Side-chain swaps in a minibinder against a T9SS C-terminal target domain-containing protein

The target was a T9SS C-terminal target domain-containing protein from Ignavibacteriales.

Target sequence, possibly a single domain: MFIDDIELSMDVSSDVRDDVNINSFELKQNYPNPFNPSTVISYSIPQNAFVTLKVYNILGNEVSTLVNEQKAAGNYSVTFNASQLSTGIYFYTLQSGNYSETKKLILMK

Starting binder sequence: SEEERAAIERRILRRILKAVLEELKGEPVDESFLEKVLEDDVSPSIIFETMASTAAENPEFRRAFIKYLKEELAQ

Predicted complex (target, then binder):
Amino acid sequence: MFIDDIELSMDVSSDVRDDVNINSFELKQNYPNPFNPSTVISYSIPQNAFVTLKVYNILGNEVSTLVNEQKAAGNYSVTFNASQLSTGIYFYTLQSGNYSETKKLILMK
Amino acid sequence: SEEERAAIERRILRRILKAVLEELKGEPVDESFLEKVLEDDVSPSIIFETMASTAAENPEFRRAFIKYLKEELAQ
Repeated sequence: MFIDDIELSMDVSSDVRDDVNINSFELKQNYPNPFNPSTVISYSIPQNAFVTLKVYNILGNEVSTLVNEQKAAGNYSVTFNASQLSTGIYFYTLQSGNYSETKKLILMK
Repeated sequence: SEEERAAIERRILRRILKAVLEELKGEPVDESFLEKVLEDDVSPSIIFETMASTAAENPEFRRAFIKYLKEELAQ
């Protein structure tokens, strides 16, 4: 799966924008960015839901799974340790049900 | 100037990356994806290192990368 296929699925979200809840899922930009070799990814869950947070390379291949579980409503942080990965550009996607959000992270070893 | 050199390098790397991905997918690549990879917050050296490390790990990417890199350098 190529990363632009992930981007295409995110473009579908416009169909429901006017009725989306104000207390919604949120994916924040990782910090630090660029980073070496660890960064923190913060996100918000508006209600109890099954959530995935995965990291992909520019080919769309998953290189890490950071979250893959049921989460209660709340604000969360997870540390991504990329010591096994090469310098470069990666993408991380927070997904739950119809929600999907992708951001870019930059590893500089 | 460093800014002019970086802009030229970014344009060249963009053309290479687009060509490689289109060859591997067999279809046009979304321009919005290319813009995310190539945003101003990413130096040309990081873009090149991303492509080089991907080429080291993926033989089909490597072959296409070398092909289009040679085409850019041949003038």

Every structure and binding outcome here was computed, not measured.

The first mutant combined K36L in the binder's second helix with I46F in its third. Lys36 had made a backbone hydrogen bond to the target's Lys104, and Ile46 had touched the target's Met108. The modelled interface improved, and both swaps were carried forward. Leu36 kept the backbone bond and reached the target's Phe91, while Phe46 spread across the target's Thr87, Gly88, Ile89, Ile106 and Met108. Fuller burial of this largely nonpolar surface probably helped, though neither swap could be credited alone.

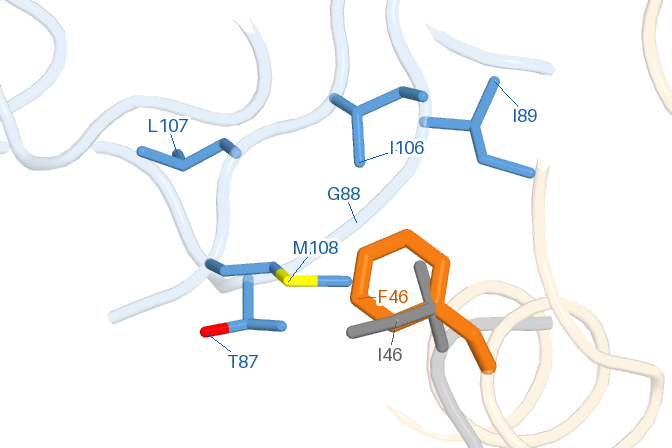
I46F is shown beside target Thr87, Ile89, Ile106 and Met108, with the old side chain gray, the new one orange and target residues blue. These views use one predicted model apiece and draw its polar contacts as dashes; the description keeps to bonds found in a majority of the models.

Next came F46L and I47T, replacing that ring and an isoleucine that only grazed the target's Ile89. Predicted affinity was much lower than for the best design so far. Leu46 reached only Ile89 and Met108 on the target, suggesting that leucine was too small for the patch, although polar Thr47 may also have disturbed the binder's own packing.

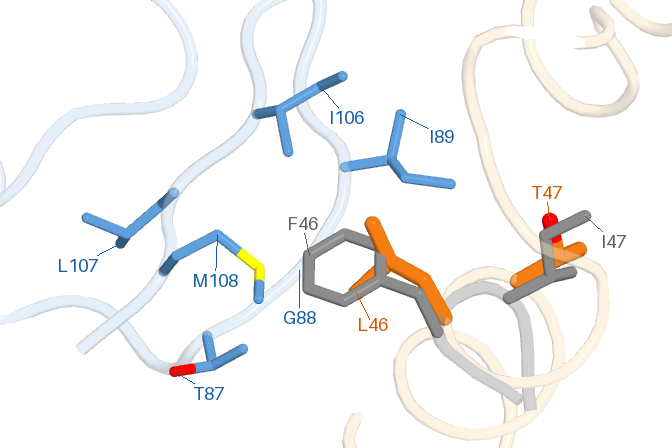
F46L and I47T appear with target Thr87, Ile89, Ile106 and Met108.

L36V shortened the leucine resting on target Phe91, and M51V replaced a methionine that brushed target Ile58. The result was a large predicted loss. Val36 still touched Phe91 and kept its backbone bond to target Lys104, so the contacts offered little explanation. Valine branches close to the backbone and suits helices poorly, which may have mattered at both sites.

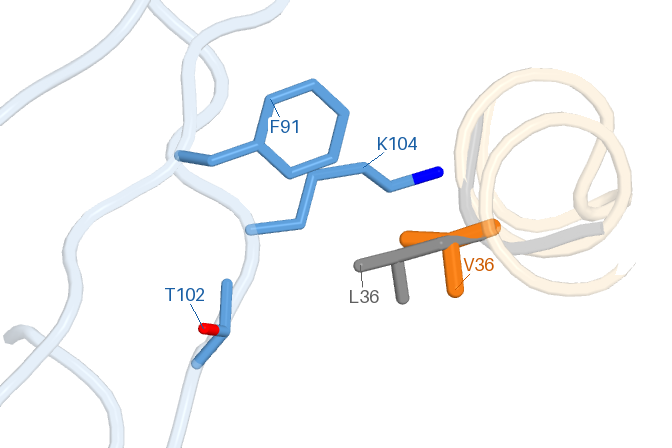
L36V is drawn with target Phe91, Thr102 and Lys104.

L36Q and F46M changed the leucine on target Phe91 and the ring over the patch around target Ile89. The pair was computed to be strongly unfavorable. Both new residues kept their predecessors' partners, though binder Lys25 lost a hydrogen bond to the backbone of target Leu59. Polar glutamine and flexible methionine may have touched the same nonpolar surfaces without fitting them as well.

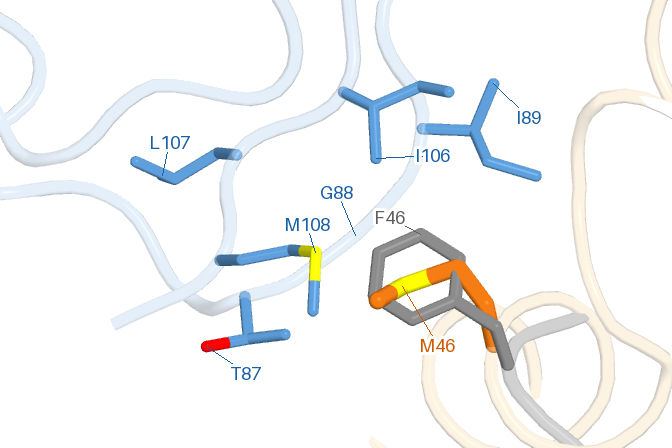
F46M is shown against target Thr87, Ile89, Ile106 and Met108.

V37L enlarged a second-helix valine lying against target Ile58 and Phe91, and V42L a loop valine on target Ile106. The modelled interface deteriorated sharply. Both leucines reached target Ile89, but Leu42 left Ile106, and the binder's first helix lost contacts with target Leu59. The added bulk may have changed how the binder sat.

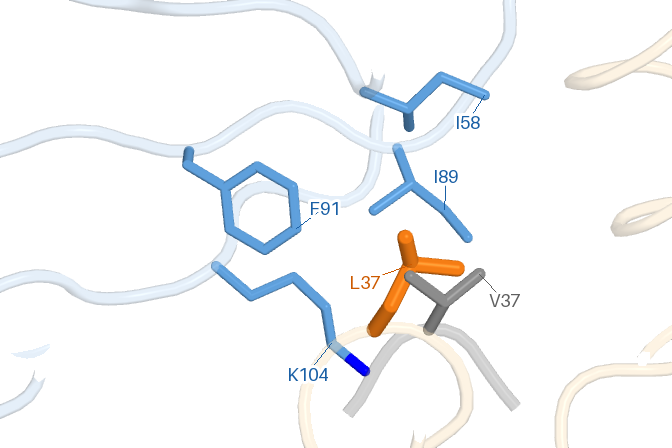
V37L appears with target Ile58, Ile89, Phe91 and Lys104, the old binder laid onto the new pose.

In the third helix, T54W replaced a threonine touching target Ile58 and Leu59, and E57F a glutamate hydrogen-bonded to target Ser86. These swaps were predicted to weaken binding greatly. The binder could no longer be placed reliably, so its new contacts were unknown. Plausibly, this helix face lay too close to the target for such large rings.

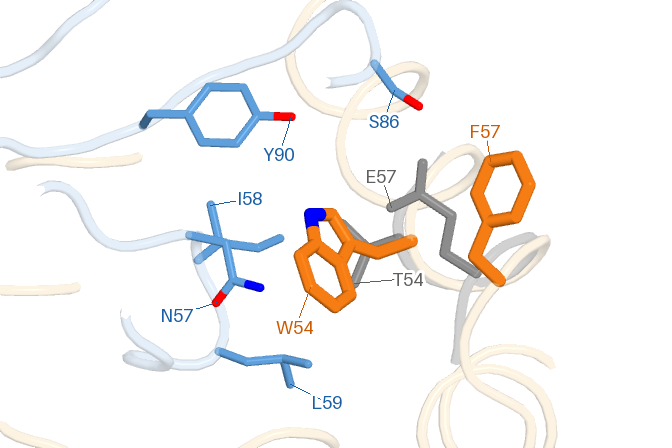
T54W and E57F are laid onto the earlier design's pose, near target Ile58, Leu59 and Ser86.

F33I removed a second-helix ring that touched target Ile58 and Phe91, while T54V changed the threonine on target Ile58 and Leu59. Predicted affinity was about the same, and neither swap was kept. Ile33 retained only Phe91, and Val54, similar in shape to threonine, retained the same partners. Neither the ring nor the hydroxyl appeared essential, unless opposing effects cancelled.

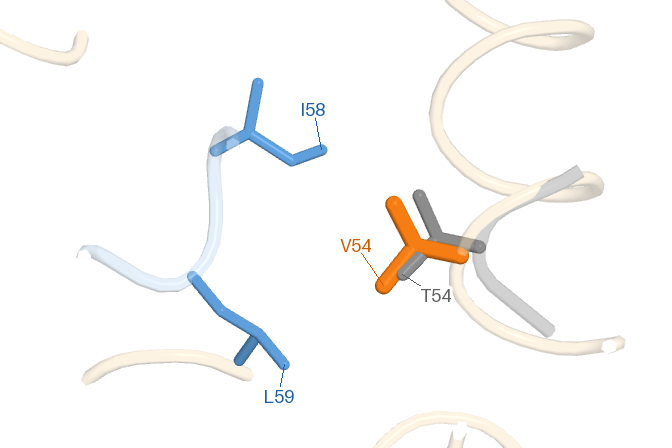
T54V is shown beside target Ile58 and Leu59.

E39V and D41F replaced acidic loop residues that formed salt bridges with target Lys104. A large predicted loss followed. Neither new side chain settled against the target, which suggested that this loop needed negative charge opposite the lysine and had little use for nonpolar bulk.

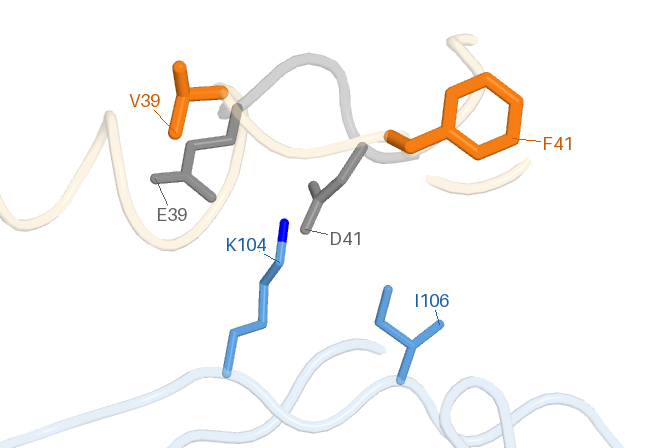
D41F and E39V are drawn with target Lys104 and Ile106.

Another mutant paired V42F, at the valine on target Ile106, with F61M, at a fourth-helix ring on target Ile58 and Leu59. Predicted affinity was far lower. Phe42 added target Ile89 and Lys104, but Met61 lost Ile58, and binder Phe46 lost target Thr87. The new ring may have crowded Phe46 while methionine left Ile58 less covered.

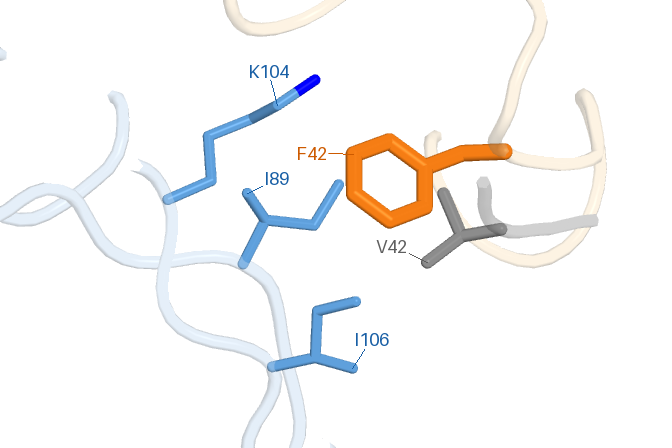
V42F appears among target Ile89, Lys104 and Ile106.

F46W enlarged the ring over the patch around target Ile89, and N58F replaced a loop asparagine resting on target Leu59. The modelled interface deteriorated, though less severely. Trp46 lost target Gly88, Phe58 stayed on Leu59, and binder Glu57 lost its hydrogen bond to target Ser86. Tryptophan was perhaps too large to lie as closely as phenylalanine.

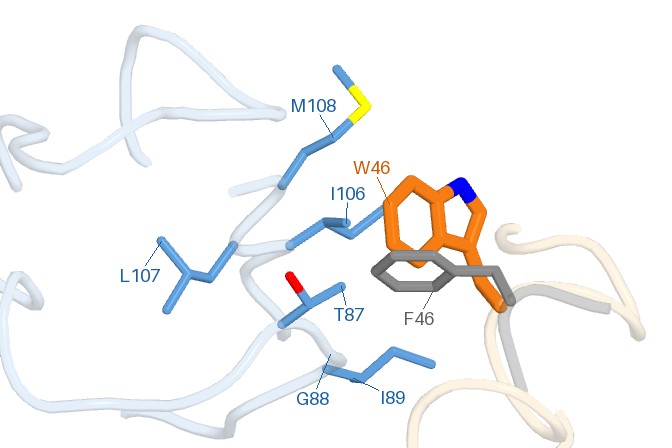
F46W is shown with target Thr87, Gly88, Ile89, Ile106 and Met108.

S53I replaced a third-helix serine that skimmed target Ser86 and Thr87, and N58Y changed the asparagine on target Leu59. The pair was predicted to strengthen binding, and this mutant became the best design so far. Ile53 settled on Thr87, while Tyr58 lay against Leu59 and hydrogen-bonded to target Asn57. Either could have helped: isoleucine offers nonpolar surface to threonine's methyl group, and tyrosine combines a packing ring with a polar tip.

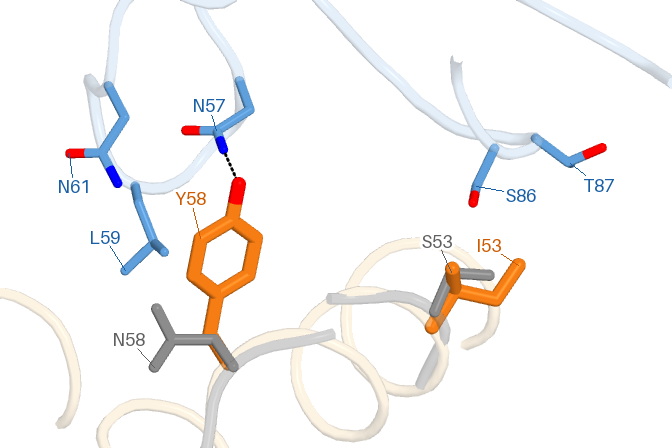
N58Y and S53I are drawn with target Asn57, Leu59, Ser86 and Thr87.

On that new background, D30P and S32K changed a loop residue and a second-helix residue, neither in steady contact with the target. They were computed to be highly unfavorable. No reliable bound arrangement emerged, so contacts could not explain the result. Aspartate often caps the start of a helix, and its removal may have unsettled the binder itself.

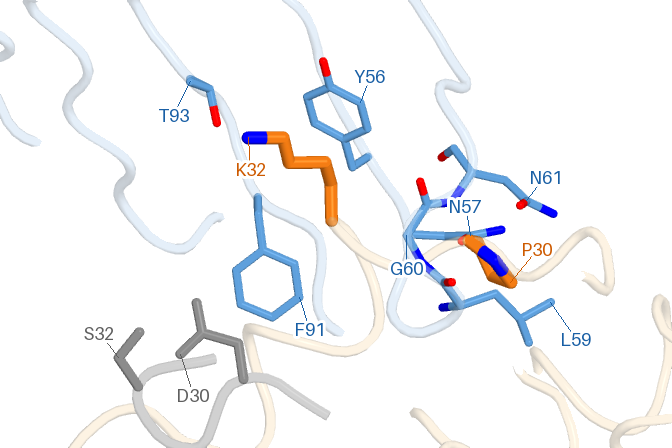
S32K and D30P are laid onto the earlier design's pose, with target Asn57, Leu59 and Phe91.

K25Q altered a first-helix lysine that now only grazed target Leu59, and V42Y the valine on target Ile106. The predicted loss was large. Tyr42 touched target Lys104 and Ile106, but the binder lost Asp41's salt bridge and Val37's backbone bond to that lysine. As with leucine and phenylalanine, extra size at position 42 seemed to come at the expense of other contacts.

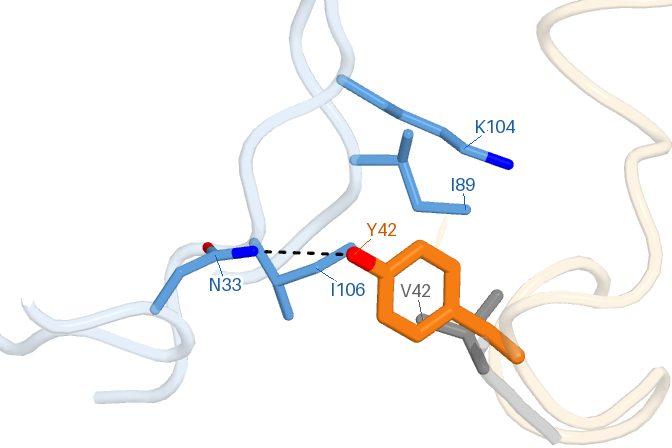
V42Y appears beside target Ile89, Lys104 and Ile106.

L21Y replaced a first-helix leucine on target Leu59, and I47S the isoleucine at the edge of target Ile89. The modelled interface deteriorated markedly. Tyr21 turned to target Ile58 and hydrogen-bonded to its backbone, and the binder shifted, taking Val42 off target Ile106 and Phe46 off target Thr87. The new bond apparently could not pay for the displaced packing.

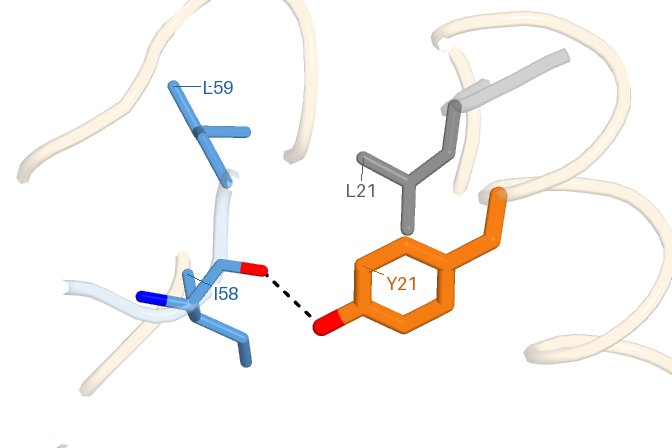
L21Y is shown with target Ile58 and Leu59.

L17Y changed a first-helix leucine just within reach of target Ile58, and F33M the ring on target Ile58 and Phe91. Predicted affinity was essentially unchanged, and the swaps were not retained. Tyr17 leaned on Ile58 and bonded to its backbone, while binder Met33 and Phe61 lost touch with it. Gains and losses may have balanced.

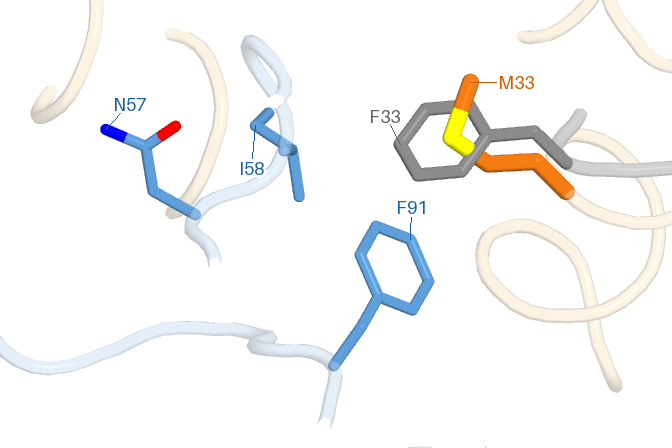
F33M is drawn beside target Asn57, Ile58 and Phe91.

L17Y was then paired with E49A, at a third-helix glutamate that brushed target Thr87. This combination was predicted to weaken binding substantially. Neither new residue held a target contact, and binder Phe33 and Thr54 lost target Ile58 and Leu59, respectively. Tyrosine's earlier bond was evidently not dependable, and Glu49 may have had a role that its slight contact did not reveal.

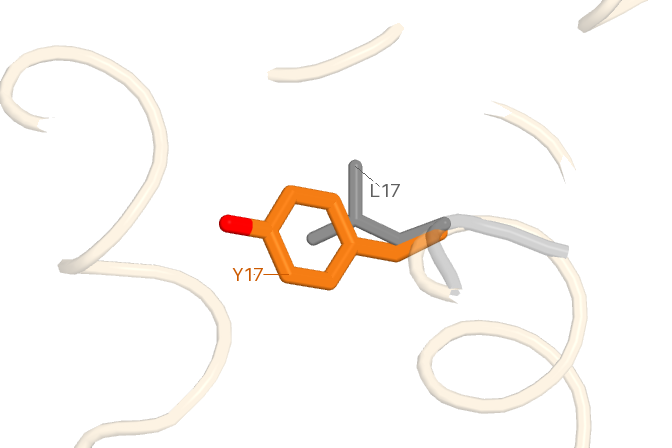
L17Y is shown with the old binder laid onto the new pose and no target residue near enough to draw.

T50Y replaced a third-helix threonine that sat against target Ile58, Gly88 and Ile89 and bonded to the Ile89 backbone, while E57Y replaced the partner of target Ser86. Predicted affinity was much lower. Tyr50 kept the same contacts, but Tyr57 lost the hydrogen bond, and binder Leu21, Ile53 and Thr54 each lost packing. A large ring at such a close approach probably propped the surfaces apart.

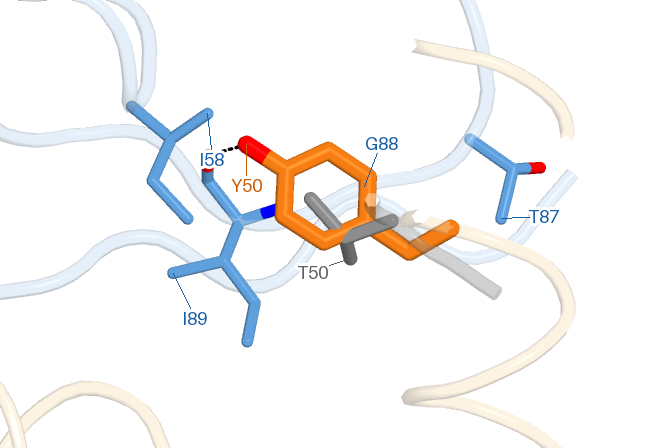
T50Y appears with target Ile58, Thr87, Gly88 and Ile89.

D41Y changed the aspartate paired with target Lys104, and I53M the isoleucine on target Thr87. Together they were computed to be very unfavorable. Tyr41 lay along target Lys104 and Ile106, Met53 moved to target Ser86, and binder Glu57 lost its bond to that serine. New packing seemed a poor substitute for the lost polar pairings.

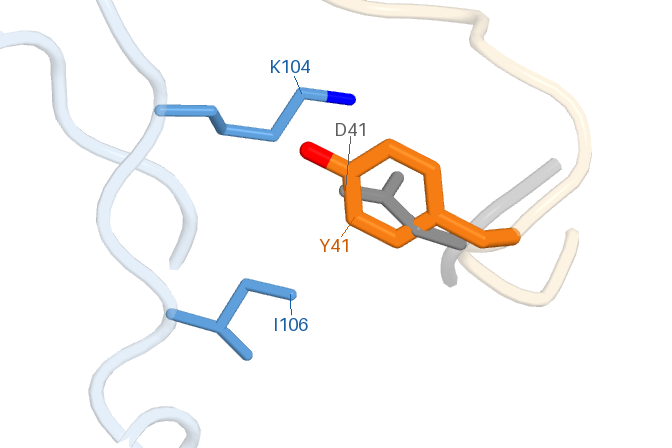
D41Y is shown against target Lys104 and Ile106.

E57V and Y58F replaced the binder's hydrogen-bond partners for target Ser86 and Asn57, respectively. The outcome was a large predicted loss. Val57 made no lasting contact, and Phe58 stayed on target Leu59 but lacked a hydroxyl for Asn57. The missing bonds were the likely cause, although their shares could not be separated.

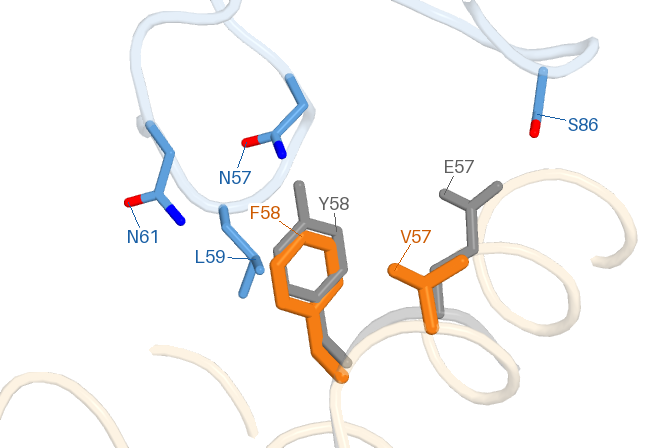
Y58F and E57V are drawn with target Asn57, Leu59 and Ser86.

The best design overall carried K36L, I46F, S53I and N58Y. Its interface was modelled with confidence, and its predicted affinity was far higher than that of the starting binder.

Final binder sequence: SEEERAAIERRILRRILKAVLEELKGEPVDESFLELVLEDDVSPSFIFETMAITAAEYPEFRRAFIKYLKEELAQ

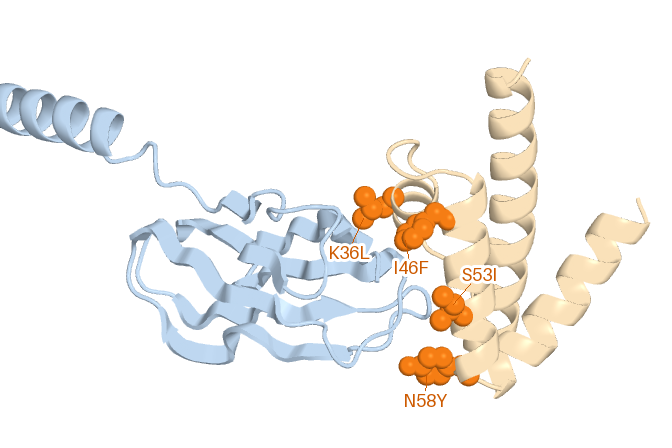
The whole final complex is shown with the target pale blue, the binder pale orange and the side chains that differ from the start as orange spheres.

The predictions favored a binder that covered the target's nonpolar surface with closely fitted side chains. Phenylalanine at binder position 46 suited the patch formed by target Thr87, Gly88, Ile89, Ile106 and Met108, and mutants carrying leucine, methionine or tryptophan there all fared worse. Binder Phe33, Leu36 and Val37 covered target Phe91, with position 33 apparently tolerating other nonpolar residues. Binder Leu21, Thr54 and Phe61 gathered around target Ile58 and Leu59, and binder Ile53 rested on target Thr87.

Around that packing, the predictions favored specific polar partners: binder Asp41 for target Lys104, Thr50 for the backbone of target Ile89, Glu57 for target Ser86, and Tyr58 for target Asn57. They disfavored mutants that removed these pairings, added bulk at binder positions 37, 42, 50 or 54, made Ile47 polar, or altered the start of the second helix. Because the swaps came in pairs, each preference at a single position remained an inference.